Client: What is the target, and where is its site?

Consultant: It is a response regulator receiver domain protein from Rhodospirillales. The site combines a helical face, bearing aromatic, aliphatic and charged side chains, with a neighboring, largely charged stretch of strand and loop.

Client: The target sequence is: MTPVSRSKHPGGPEPAAAAKPVALVIEDDGVISLELRLMLARRGWRSMAATNWEEAFLCWRRERCDLLVVDGCLRDGEDGIALARALTGDRPTPLVFVTAGPERVDDAGLAGVPVVAKPFIAREFLAAVERALAGRKAAARVA

The starting design, a 74-residue minibinder, is: MRKRTLREFIRERYRRYGGVLPDEAVDEILDEIARRRGVEEVDEKEYDDSELRRLDAGDKFIIYTELFDALDAR

Consultant: Every structure and effect discussed here is a prediction, and none comes from measurement.

Client: What happens with the binder substitutions R13M, Y64V and F68Y? R13 forms a salt bridge with target E54. Y64 lies against target W53, E54 and F57, and F68 against target E54, F57, L58 and R61.

Consultant: The modelled interaction gets much weaker, with no reliable placement of the binder. Valine probably covers less of the target's aromatic surface, but the three effects cannot be separated. The starting design stays.

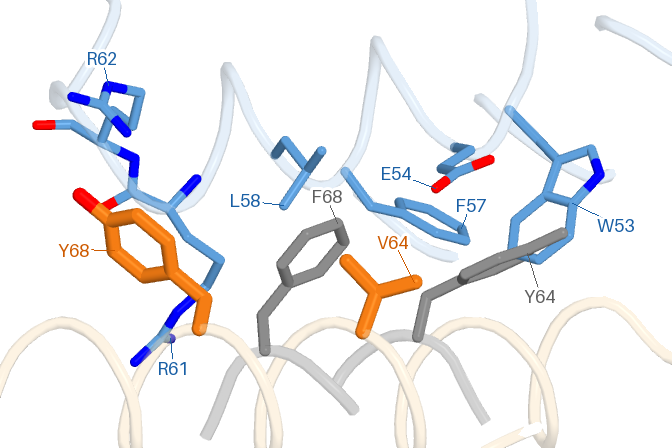
F68Y and Y64V near target W53, E54, F57, L58 and R61, with old side chains gray, new ones orange and target residues blue. In every panel, a dashed line is a polar contact in that particular model; the text goes by what most predictions agree on, which may be fewer bonds.

Client: And R13L, F61G and D69R? Binder R13 pairs with target E54, F61 touches target F57 and D90, and D69 pairs with target R61.

Consultant: The calculation strongly disfavors this mutant and finds no dependable arrangement. Plausibly, glycine loosens the helix while the new arginine repels target R61.

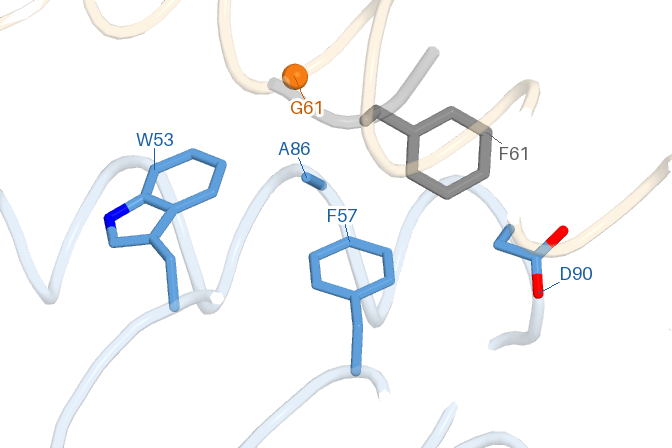
F61G beside target W53, F57, A86 and D90.

Client: What about R53Y, R54M and F68V? Binder R53 forms a salt bridge with target D76, R54 grazes target G77, and F68 rests on the target helix around F57 and L58.

Consultant: Computed binding drops sharply, and the binder's position is uncertain. Losing a charge pair and a broad ring could both contribute.

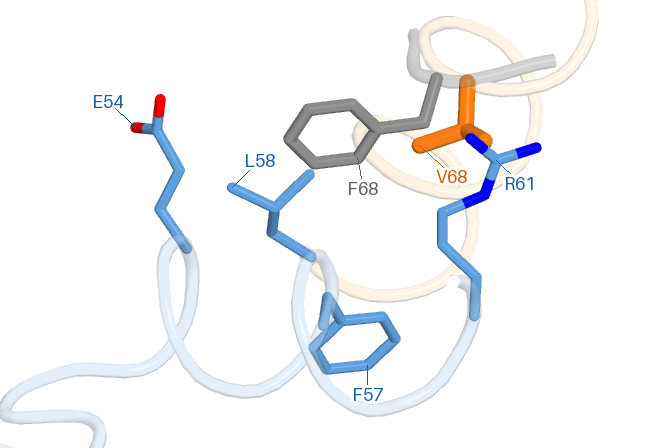
F68V, overlaid on the earlier pose, with target E54, F57, L58 and R61.

Client: How do K3R, F61V and Y64W fare? Binder K3 has no lasting target contact, F61 meets target F57 and D90, and Y64 covers target W53, E54 and F57.

Consultant: The modelled interaction gets much stronger, making this the best design so far. Binder W64 keeps the tyrosine's partners, V61 now touches target W53, and R3 remains off the interface. Binder Y17 stops packing against target E54. The larger indole and smaller valine may fit the aromatic patch better together, though no single substitution can be credited.

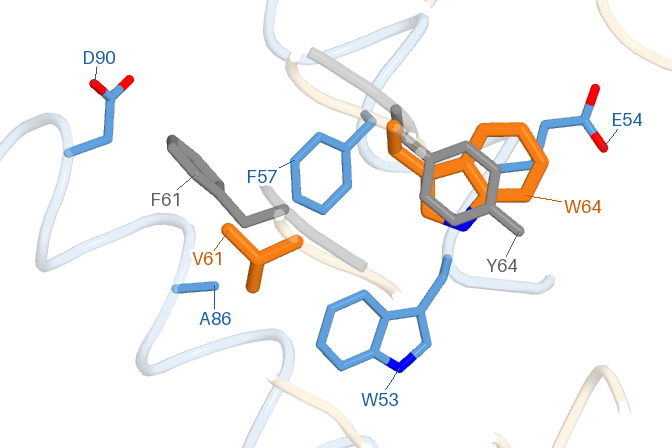
Y64W and F61V with target W53, E54, F57, A86 and D90.

Client: Building on that, what does L67I do? Binder L67 makes no persistent contact with the target.

Consultant: Computed binding goes up, and L67I is carried forward. Isoleucine makes no persistent contact either, so any explanation, such as altered packing within the binder, is a guess.

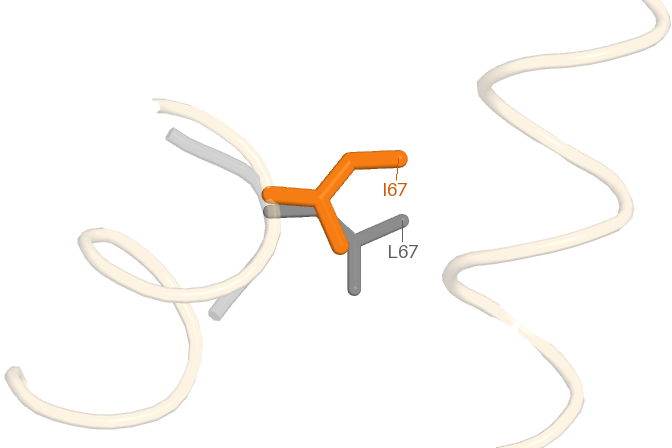
L67I, with no target residue close enough to draw.

Client: And A57L? Binder A57 sits against target W53.

Consultant: It is heavily disfavored by the calculation, with no trustworthy pose. Alanine presumably allows a close approach to the tryptophan that leucine obstructs.

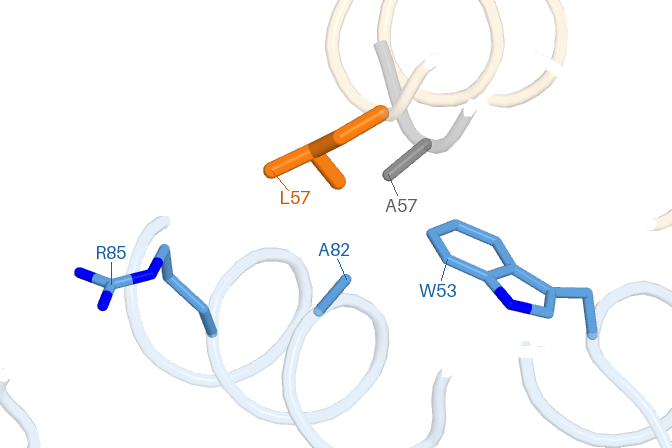
A57L near target W53, A82 and R85.

Client: What about R13G, A57G and F68L? Binder R13 pairs with target E54, A57 touches target W53, and F68 spans target F57, L58 and R61.

Consultant: The modelled interaction becomes far weaker, and no clear placement emerges. The glycines may destabilize their helices, and leucine lacks phenylalanine's flat face.

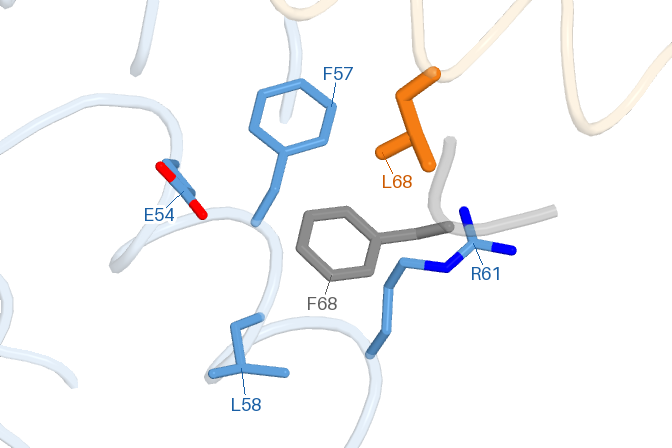
F68L, overlaid on the earlier pose, with target E54, F57, L58 and R61.

Client: How about S50E, K60Q and W64Y? Binder S50 brushes target D76. K60 lies on target W53 and pairs with target E78, while W64 covers target W53, E54 and F57.

Consultant: Computed binding falls steeply, leaving the pose unresolved. Likely contributors are an acid placed near target D76, the loss of lysine's charge and the return to a smaller ring.

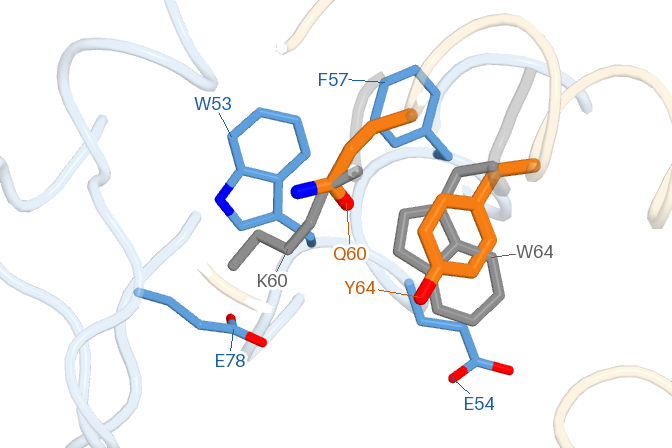
W64Y and K60Q with target W53, E54, F57 and E78.

Client: What does E44D do? Binder E44 is in a loop, without steady target contact.

Consultant: Computed binding is essentially unchanged, so E44 is kept. Aspartate preserves the charge and also stays clear of the target, which probably explains the tolerance.

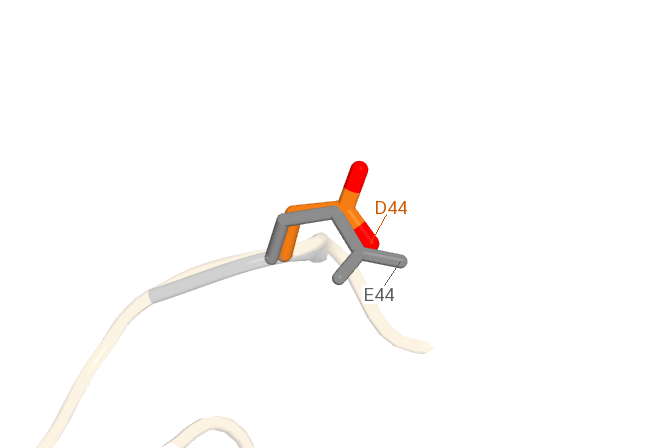
E44D, with no target residue within drawing range.

Client: And R13K, K60Q and W64D? Binder R13 and K60 pair with target E54 and E78 respectively, and K60 and W64 both lean on target W53.

Consultant: The calculation strongly disfavors them and cannot place the binder with confidence. Aspartate would put a negative charge on an aromatic patch beside target E54, although the accompanying substitutions may matter too.

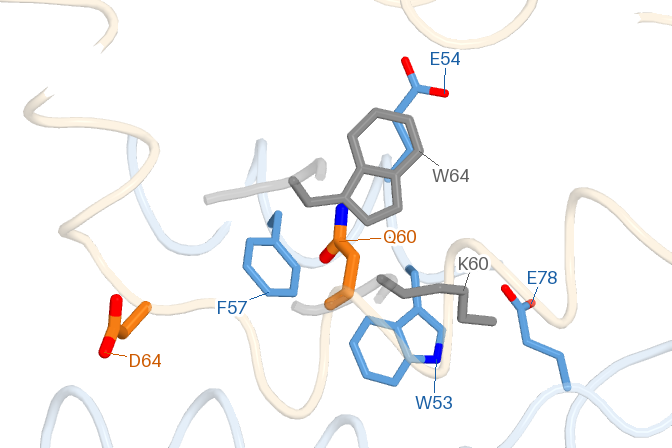
K60Q and W64D, overlaid on the earlier pose, with target W53, E54, F57 and E78.

Client: What about S50A alone? Binder S50 only just reaches target D76.

Consultant: The modelled interaction gets much weaker. Alanine has no lasting target contact, and the binder shifts position. So slight a lost contact hardly explains an effect this large.

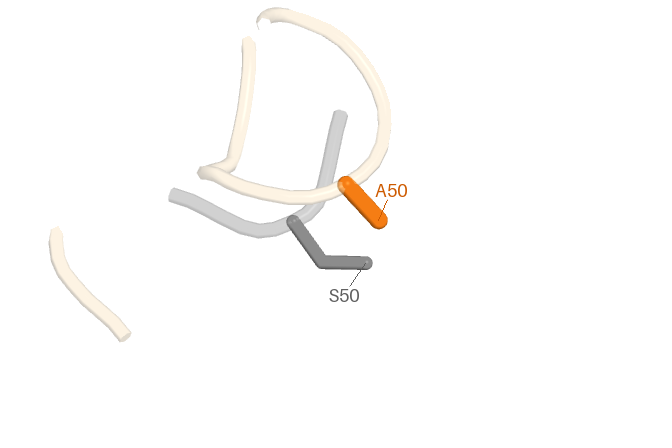
S50A, with the old binder overlaid on the new pose and no target residue close enough to draw.

Client: How do V61I, T65Y and F68Q fare? Binder V61 touches target W53, T65 skims target F57 and R61, and F68 lies across target F57, L58 and R61.

Consultant: Computed binding goes down a long way, without a credible pose. Added bulk may crowd the interface, while glutamine offers a polar group to a largely nonpolar surface.

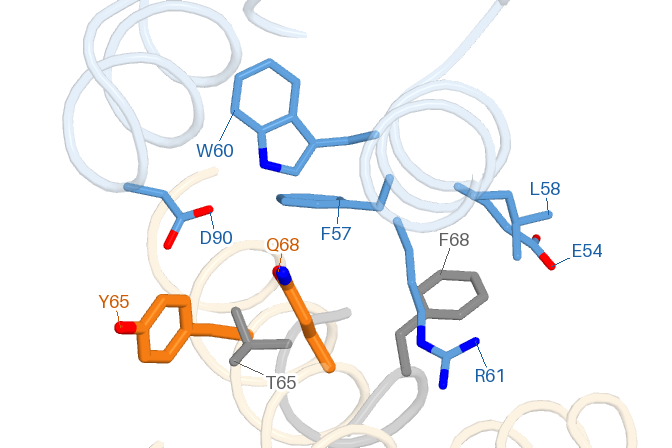
F68Q and T65Y near target F57, L58, W60 and R61.

Client: And E8R? Binder E8, in the first helix, has no regular target partner.

Consultant: The calculation strongly disfavors it, and the placement becomes unreliable. Interface contacts do not explain this; the charge reversal might disturb the binder's own fold.

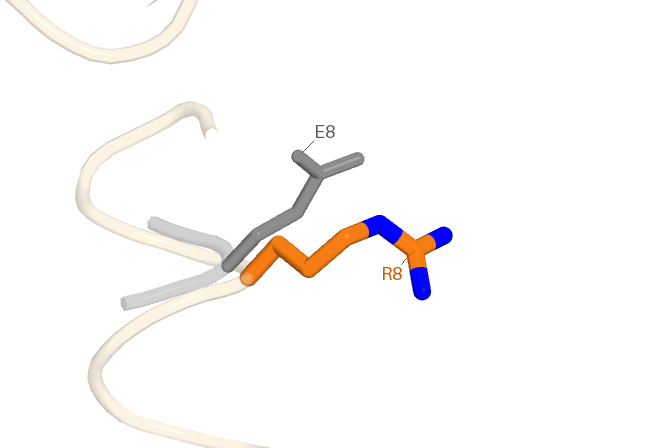
E8R, overlaid on the earlier pose, with no target residue near enough to draw.

Client: What about R13S, Y17W and V61L? Binder R13 pairs with target E54, Y17 hydrogen-bonds to that glutamate and touches target L58, and V61 meets target W53.

Consultant: The modelled interaction weakens greatly, with no settled arrangement. The polar contacts around target E54 may suffer, or the bulkier side chains may not fit.

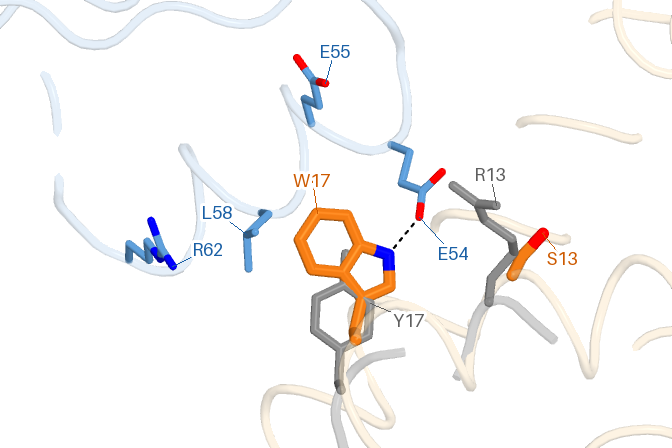
Y17W and R13S with target E54, E55, L58 and R62.

Client: And R53Y, A57I and F68Y? Binder R53 pairs with target D76 and touches target E78, close to the like charge of target R75. A57 meets target W53, and F68 covers target F57, L58 and R61.

Consultant: Computed binding is far lower, and the pose is uncertain. Isoleucine may crowd target W53, as suspected for leucine, but either tyrosine could also be responsible.

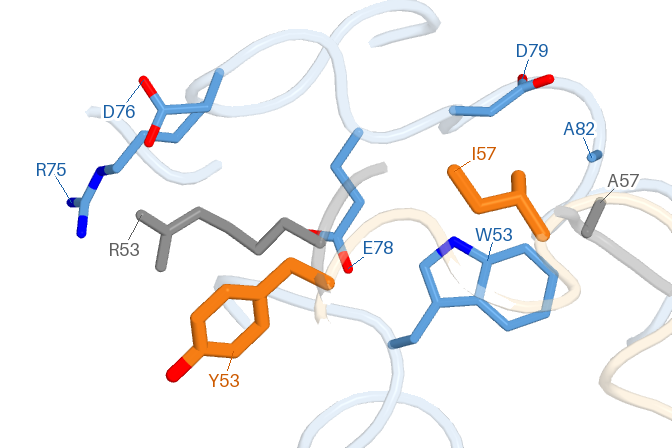
R53Y and A57I, overlaid on the earlier pose, near target W53, R75, D76 and E78.

Client: What happens with R15A, S50A and E66K? Binder S50 grazes target D76, while R15 and E66 have no steady target contacts.

Consultant: This mutant is favored by the calculation and becomes the best design so far. None of the new side chains holds a target contact. Elsewhere, binder R16 gains a salt bridge with target E54, Y17 packs against that glutamate again, and R53 rests against target R75. The benefit seems indirect, and since S50A alone was strongly disfavored, its effect apparently depends on context.

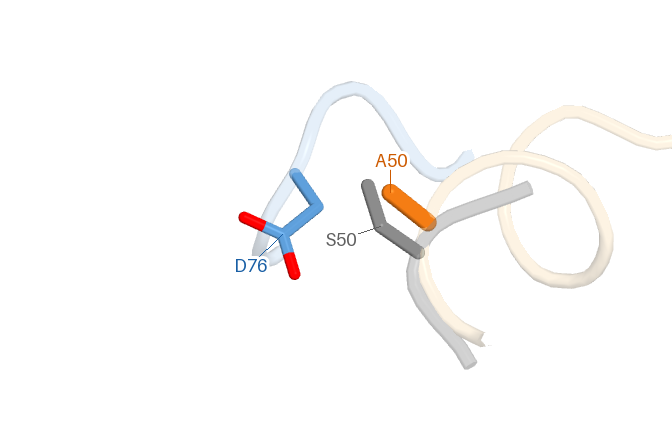
S50A beside target D76.

Client: From there, what does R13A do? Binder R13 forms a salt bridge with target E54.

Consultant: Computed binding stays about level, and R13 is retained. Alanine loses the contact, but binder R16 and Y17 may satisfy the glutamate well enough. Earlier losses involving this position therefore cannot simply be blamed on it.

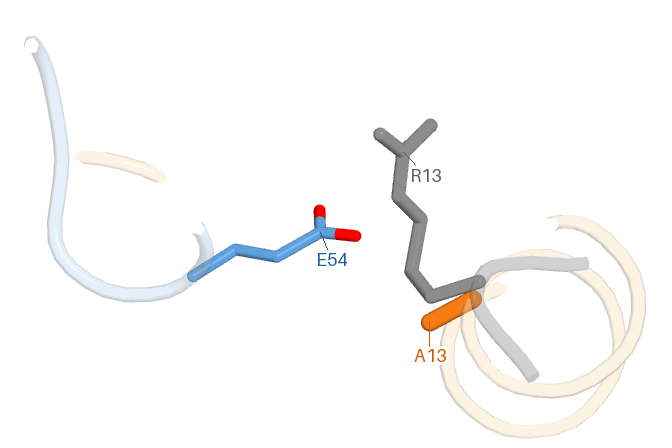
R13A beside target E54.

Client: What about F68Y alone? Binder F68 lies on target F57, L58 and R61.

Consultant: The modelled interaction gets much weaker. Tyrosine keeps those partners and adds a hydrogen bond to the backbone of target E54, while binder Y17 loses its packing on that residue. The hydroxyl may cost more in lost water contacts and disturbed fit than its new bond repays.

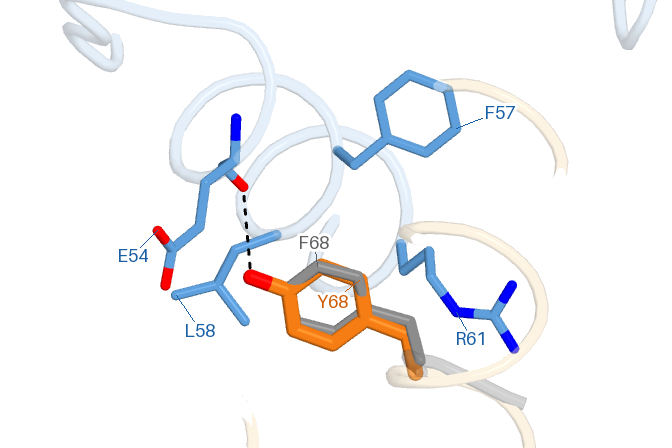
F68Y with target E54, F57, L58 and R61.

Client: And R53W, V61Y and F68V? Binder R53 lies along target R75, D76 and E78, pairing with the aspartate. V61 touches target W53, and F68 covers target F57, L58 and R61.

Consultant: Computed binding goes down sharply. The new tryptophan touches target D76 and E78 but cannot form a salt bridge. Binder Y61 meets target F57 and A86 instead of the target tryptophan, and V68 keeps the same partners with less surface. Any of these could contribute.

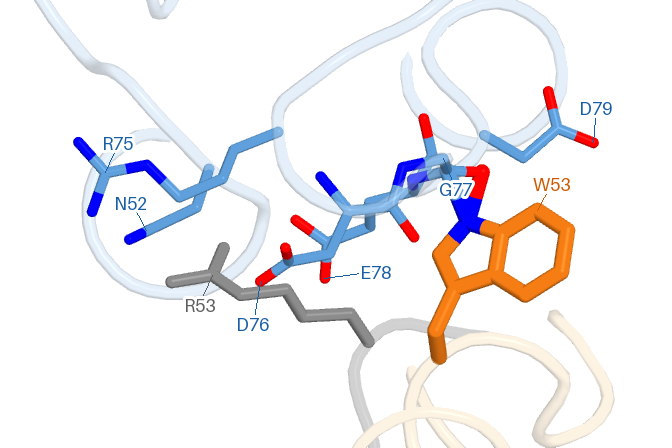
R53W near target R75, D76, G77 and E78.

Client: Which design is best overall?

Consultant: The one carrying K3R, R15A, S50A, F61V, Y64W, E66K and L67I. Its modelled interaction is much stronger than the starting design's, and its interface is confidently predicted.

Its sequence is: MRRRTLREFIRERYARYGGVLPDEAVDEILDEIARRRGVEEVDEKEYDDAELRRLDAGDKVIIWTKIFDALDAR

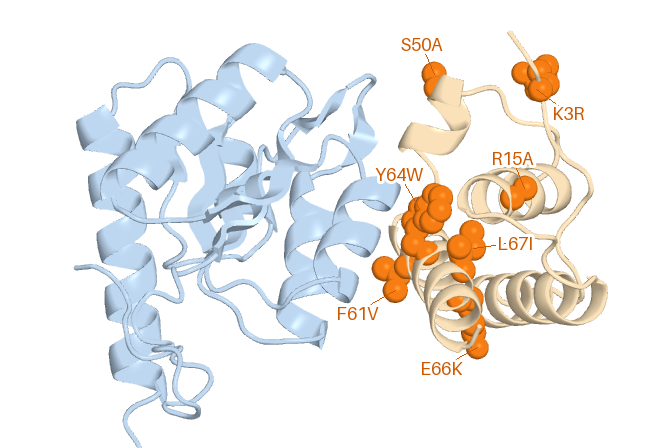
The whole final complex, with the target pale blue, the binder pale orange and side chains that differ from the start as orange spheres.

Client: What does this target want from a binder?

Consultant: The predictions favor a closely fitted nonpolar face on the binder's fourth helix. Small A57 and compact V61 sit against target W53, a broad W64 covers target W53, E54 and F57, and F68 spans target F57, L58 and R61. Single substitutions support A57 and F68, whereas V61 and W64 are supported only in combination.

Around that core, the favored design matches charges. Binder R53 pairs with target D76, K60 with target E78, and D69 and D72 with target R61. Binder R13, R16 and Y17 engage target E54, though R13 appears dispensable in this setting.

The predictions argue against extra bulk at binder position 57, a hydroxyl on the ring at 68 and, less conclusively, removing the charge pairs at 53, 60 or 69. Away from the interface, they favor isoleucine over leucine at binder position 67 and disfavor reversing the charge of E8.